An arginine, set between a lysine and a cysteine in a surface loop, marks the site on Clostridium thiamine diphosphokinase against which this minibinder was designed. All structures and binding effects described here were predicted by computation, and none was measured in a laboratory.

Target sequence: MYIEKVLVICGGDMPSQELLEAEIISSQYVIAADKGGEVLYKYKRCPDLLVGDFDSIDNKTIDYFKQRNTPIEKYPMEKDFTDGEMAVEKAIAMNPQEIVLLGCNGARLDHVFSSIGLLYKVLKSNIRAYIKNDNNTIFLSDRSTCINPKKEYADRKLSVLPYGAEVTNLTIKGAKYPLNNFQLRIGDMLTVSNEFIGCQVDITFDSGILIIFLSKD

Starting binder, 71 residues: MIILKDLGFGVDVVVVFKKKKDNKTYLAGRVFTKENELLPFHAVFEDDGKLISESYPNKDLLKKVFEKLNQ

That arginine, the target's Arg45, lay in the loop from Lys44 to Asp48. The site also took in the target's N-terminal Met1 and Tyr2, helical Ile24 and Ile25, the Ser27 and Gln28 that follow them, and Tyr64 and Arg68 on another helix. The binder met it mainly with its second, third and fourth strands. Every replacement below was made in the binder, on the best design so far.

The first step combined Leu39 to Ile with Pro40 to Lys, and predicted binding was far weaker. On the fourth strand, Leu39 had only grazed the target, while Pro40 had rested against the target's Cys46, Pro47 and Asp48. The variant could not be placed reliably, and neither replacement could be blamed alone.

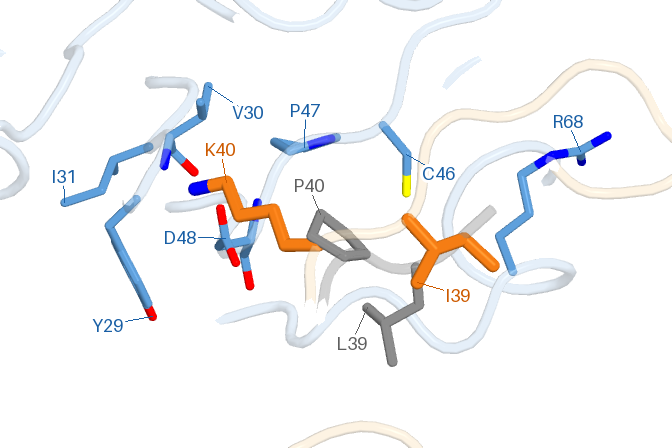
Leu39 to Ile and Pro40 to Lys on the earlier pose near the target's Cys46, Pro47 and Asp48, with old side chains gray, new ones orange and target residues blue. The close-ups each come from a single predicted structure, whose polar contacts are dashed; a bond that most other predictions lack is treated as absent in the text.

Arg30 to Gln, on the third strand, ranked far worse. The arginine had lain against the target's Ile24 and hydrogen-bonded to the backbone of Cys46, despite the like charge of Arg45 nearby. No dependable pose emerged with glutamine, which is shorter and neutral and may have lacked the reach.

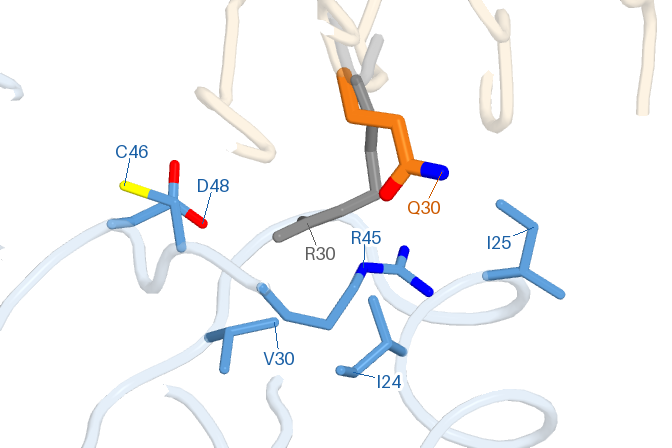
Arg30 to Gln on the earlier pose, near the target's Ile24, Arg45 and Cys46.

Arg30 to Met was predicted to weaken binding greatly, again leaving the pose uncertain. Methionine is long and could in principle cover the target's Ile24, but its side chain donates no hydrogen bonds. A nonpolar chain alone was apparently not enough.

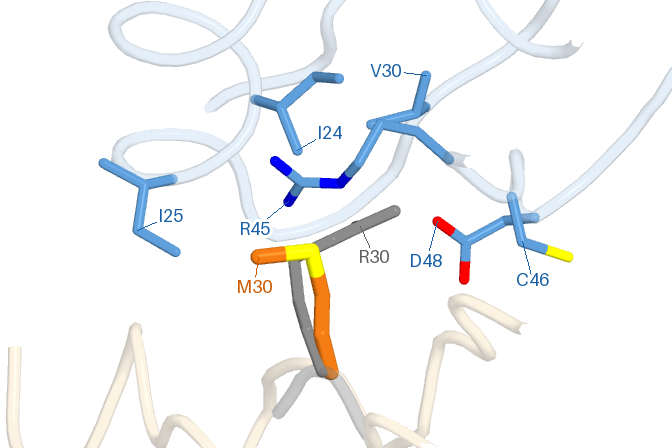
Arg30 to Met on the earlier pose, near the target's Ile24, Arg45 and Cys46.

Asn36 to Gln, on the fourth strand, ranked better and was carried forward. Asparagine had touched the target's Lys44 and hydrogen-bonded to Arg68, whereas glutamine bonded through its backbone to Arg45. The binder's Arg30 also gained a bond to the target's Ile24 backbone, Glu35 a backbone bond to Lys44, and Leu39 a contact with Arg68. The benefit probably came from this wider resettling.

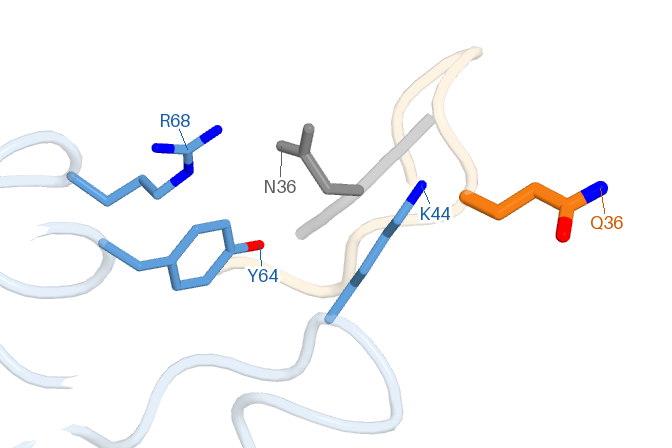
Asn36 to Gln, with the target's Lys44, Tyr64 and Arg68.

With Lys19 to Ile and Pro40 to Arg, predicted binding was much weaker. Lys19, on the second strand, had leaned on the target's Tyr2, and Pro40 on Cys46 and Asp48. No credible complex was obtained. Both steps that put a long cation in place of the compact proline fared badly, though each included another replacement.

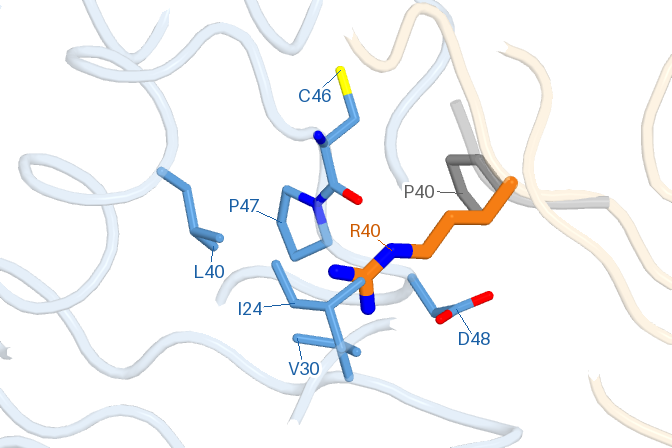
Pro40 to Arg on the earlier pose, near the target's Cys46, Pro47 and Asp48.

Glu35 to Asn together with Leu39 to Tyr ranked far worse. Glu35, in a loop, had made its backbone bond to the target's Lys44, and Leu39 had sat against Cys46 and Arg68. Without a trustworthy pose for the variant, the cause remained unclear.

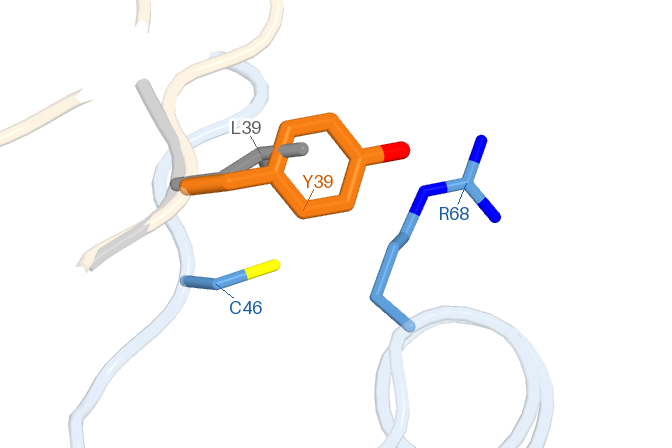
Leu39 to Tyr on the earlier pose, beside the target's Cys46 and Arg68.

Pairing Tyr26 to Glu with Arg30 to Met was predicted to weaken binding sharply, and the binder found no convincing position. Tyr26, on the third strand, had touched the target's Tyr2, while Arg30 by then bonded to the backbone of Ile24 and Ser27. Since Met30 had already done badly alone, this said little about position 26.

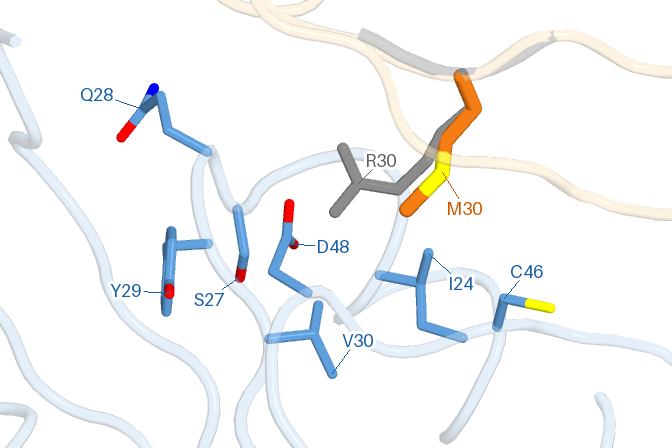
Arg30 to Met on the earlier pose, near the target's Ile24 and Ser27.

Leu38 to Met with Leu39 to Phe made predicted binding stronger, and both were retained. Methionine preserved leucine's backbone pairing with the target's Lys44 and Cys46 and its contact with Arg45, but also reached Ile24, as suits a longer, unbranched chain. Phenylalanine met Cys46 and Arg68, just as leucine had. The binder's Arg30 added a bond to the target's Ser27 and Phe32 settled against Arg45, while Glu35 lost its bond to Lys44. This step alone could not apportion the gain.

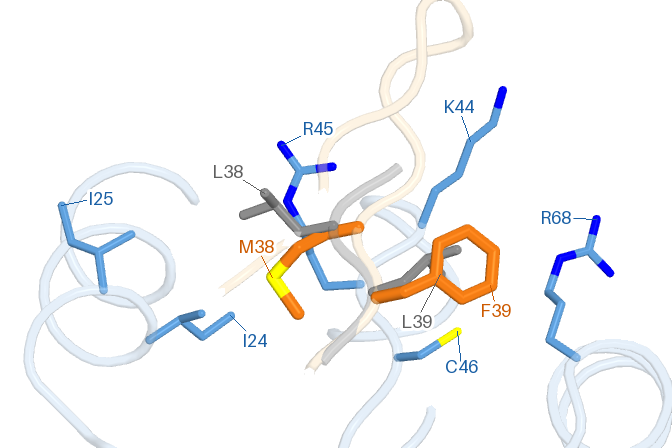
Leu38 to Met and Leu39 to Phe, with the target's Ile24, Arg45, Cys46 and Arg68.

Phe32 to Tyr, on the third strand, left predicted binding about the same and was not adopted. Phenylalanine had lain against the target's Arg45, whereas tyrosine only brushed Arg45 and Ile25. The binder's Val16 lost its contact with the target's Ser27, and Arg30 its added bond there, at no evident cost.

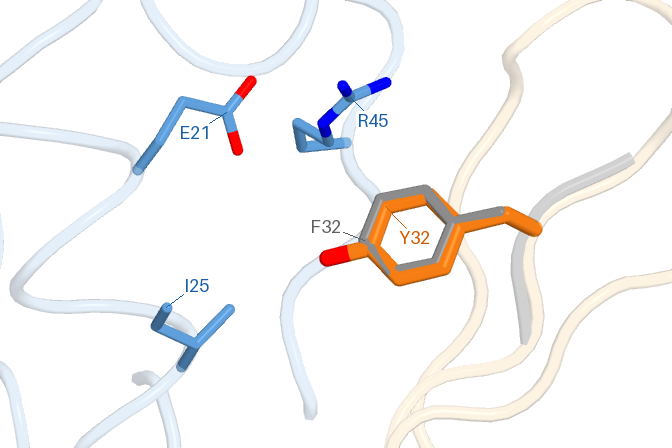
Phe32 to Tyr, with the target's Glu21, Ile25 and Arg45.

Met1 to Phe plus Glu37 to Met ranked far worse, with no reliable pose. The binder's Met1 had touched the target's Ile25. Glu37, on the fourth strand, had contacted Lys44, hydrogen-bonded to Tyr64 and formed a salt bridge with Arg68. Removing an acid from between basic residues was a plausible cause, but was not tested separately.

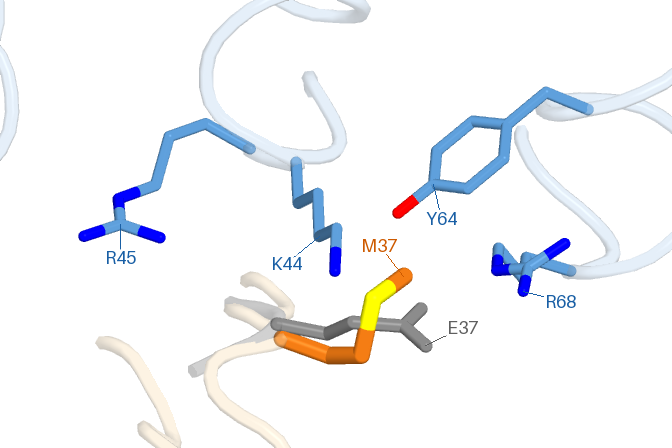
Glu37 to Met on the earlier pose, near the target's Lys44, Tyr64 and Arg68.

Predicted binding was weaker with Lys19 to Val. Valine still touched the target's Tyr2, while the binder's Val16 lost its contact with Ser27 and Arg30 its added bond to it. The same losses had been harmless with Tyr32, so the contacts did not explain the decline.

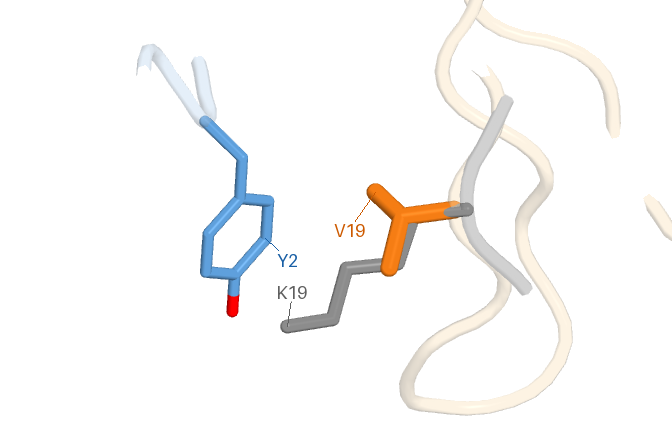
Lys19 to Val, beside the target's Tyr2.

Met38 to Leu, a reversion that left Phe39 in place, ranked far worse. Backbone pairing with the target's Lys44 and Cys46 survived, as did contact with Arg45, but leucine no longer reached Ile24. The binder's Arg30 also lost its added bond to Ser27, and Phe32 came away from Arg45. This isolated methionine's contribution and suggested that spanning the target's helix and loop mattered.

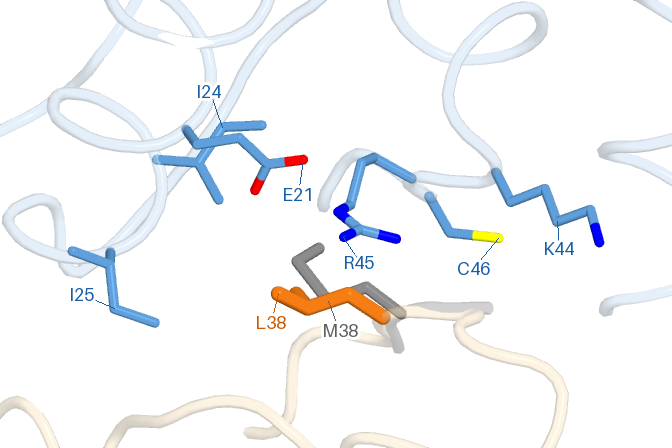
Met38 to Leu, with the target's Ile24, Lys44, Arg45 and Cys46.

Arg30 to Leu was predicted to weaken binding severely and gave no settled pose. Arginine had covered the target's Ile24 while bonding to the backbone there and to Ser27. Like glutamine and methionine, leucine probably could not supply that combination of length and hydrogen-bond donors.

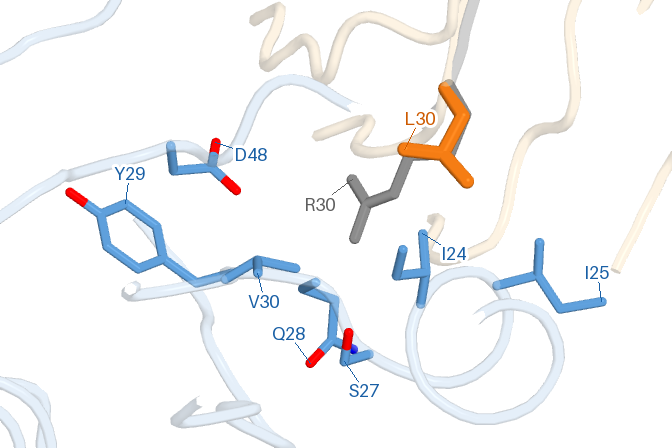
Arg30 to Leu on the earlier pose, near the target's Ile24 and Ser27.

Phe17 to Gly, on the second strand, ranked better and became part of the best design so far. The ring had touched the target's Tyr2, Glu4 and Gln28; glycine merely skimmed Gln28. The binder's Lys21 also lost its hold on Tyr2, but Val16 gained a backbone bond to Gln28 and Tyr26 met the target's Met1. Removing the bulk may have let the strand sit closer.

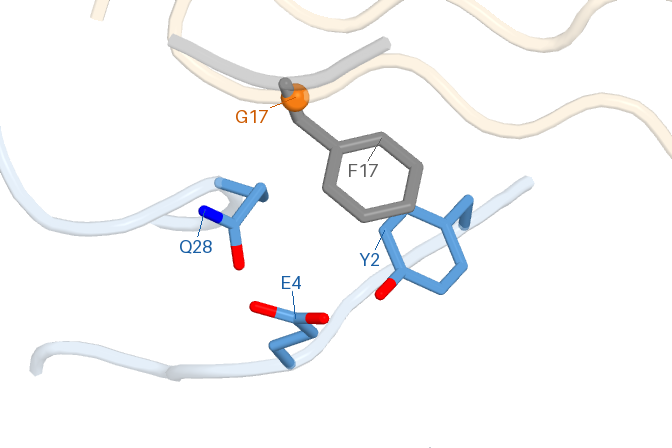
Phe17 to Gly, with the target's Tyr2, Glu4 and Gln28.

Gln36 to Phe combined with Glu37 to Asp made predicted binding far weaker. Phe36 kept the backbone bond to the target's Arg45. Asp37 kept the bond to Tyr64, the salt bridge with Arg68 and the contact with Lys44, but no longer lay against Tyr64, and the binder's Glu35 regained its bond to Lys44. Such small differences did not account for so large a drop.

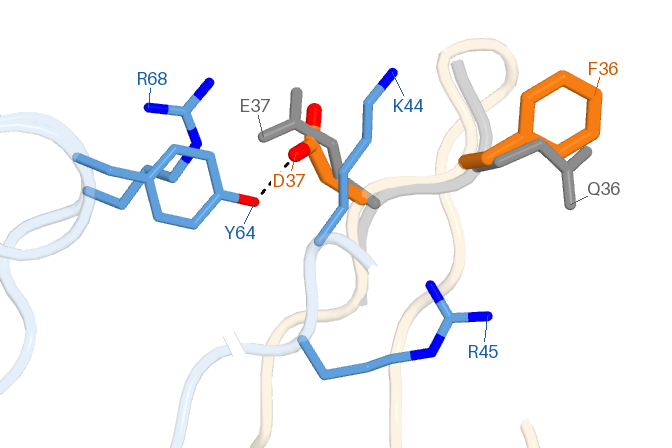
Gln36 to Phe and Glu37 to Asp, with the target's Lys44, Arg45, Tyr64 and Arg68.

Met38 to Asp ranked worse. Aspartate formed a salt bridge with the target's Arg45 and hydrogen-bonded to Cys46 and Arg68, but lost Ile24 and the backbone-to-backbone bond with Cys46. The binder's Arg30 abandoned its bonds to Ile24 and Ser27 for the Cys46 backbone. The new charge pair may have softened the loss, yet as with leucine, the shorter side chain ranked below methionine.

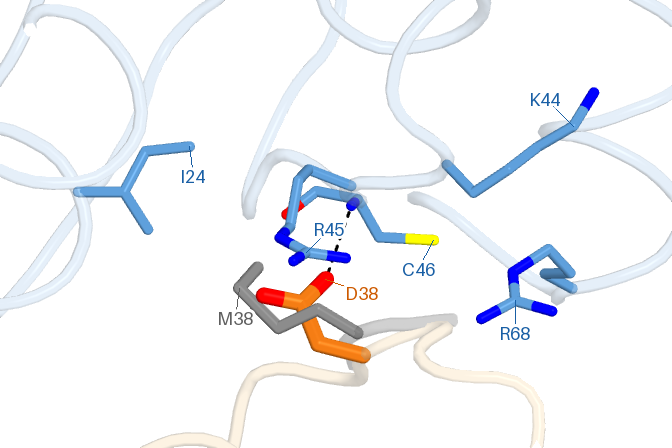
Met38 to Asp, with the target's Ile24, Arg45, Cys46 and Arg68.

Val16 to His alongside Lys19 to Trp was predicted to weaken binding greatly. Histidine kept the bond to the target's Gln28 and added one to the Ser27 backbone, but gave up valine's snug fit against Ile25 and Ser27. Tryptophan touched Tyr2 and Gln28. The binder's Arg30 traded its added Ser27 bond for a salt bridge with Asp48, and Tyr26 left the target's Met1. Either larger side chain might have disturbed the fit.

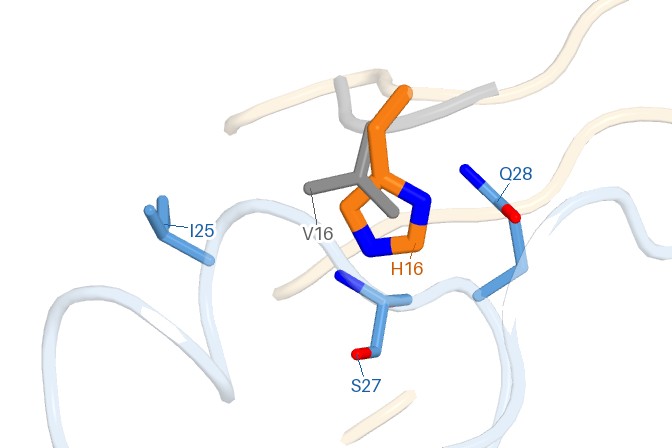
Val16 to His, with the target's Ile25, Ser27 and Gln28.

Phe39 to Tyr ranked about the same and was not kept. The ring still lay against the target's Cys46 and Arg68, and a new hydrogen bond to Arg68 brought no clear gain, perhaps because water can serve those groups equally well.

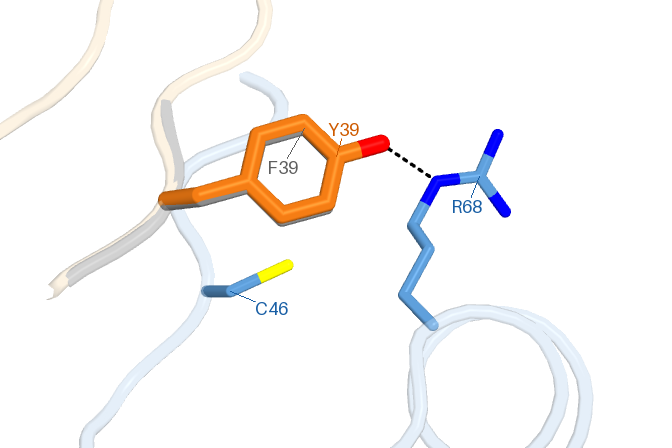
Phe39 to Tyr, beside the target's Cys46 and Arg68.

The best design overall carried Phe17 to Gly, Asn36 to Gln, Leu38 to Met and Leu39 to Phe. It ranked far better than the start, and its interface was predicted with confidence.

Final binder: MIILKDLGFGVDVVVVGKKKKDNKTYLAGRVFTKEQEMFPFHAVFEDDGKLISESYPNKDLLKKVFEKLNQ

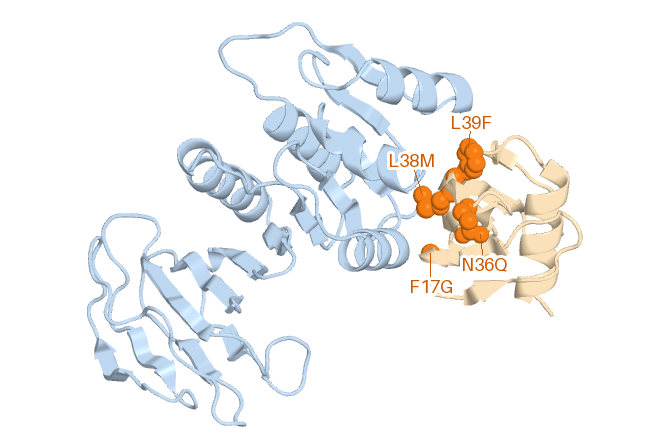
The final complex, with the target pale blue, the binder pale orange and the side chains that differ from the start as orange spheres.

For this target, the predictions favored a binder strand pairing with the backbone of Lys44 and Cys46, with methionine at position 38 spanning the target's Ile24 and Arg45. They favored arginine at binder position 30, bonding to the target's Ile24 and Ser27, along with glutamine at 36 and glycine at 17. Phenylalanine and tyrosine served about equally at 32 and 39. Lysine outranked valine at 19, beside the target's Tyr2. The case for the binder's Glu37 facing Tyr64 and Arg68, Pro40 against Cys46 and Asp48, and Val16 against Ile25 was less certain, since they were changed only in pairs. The predictions argued against neutral replacements for Arg30, shorter side chains at 38, a bulky ring at 17, and giving up nonpolar contact for an extra hydrogen bond or salt bridge.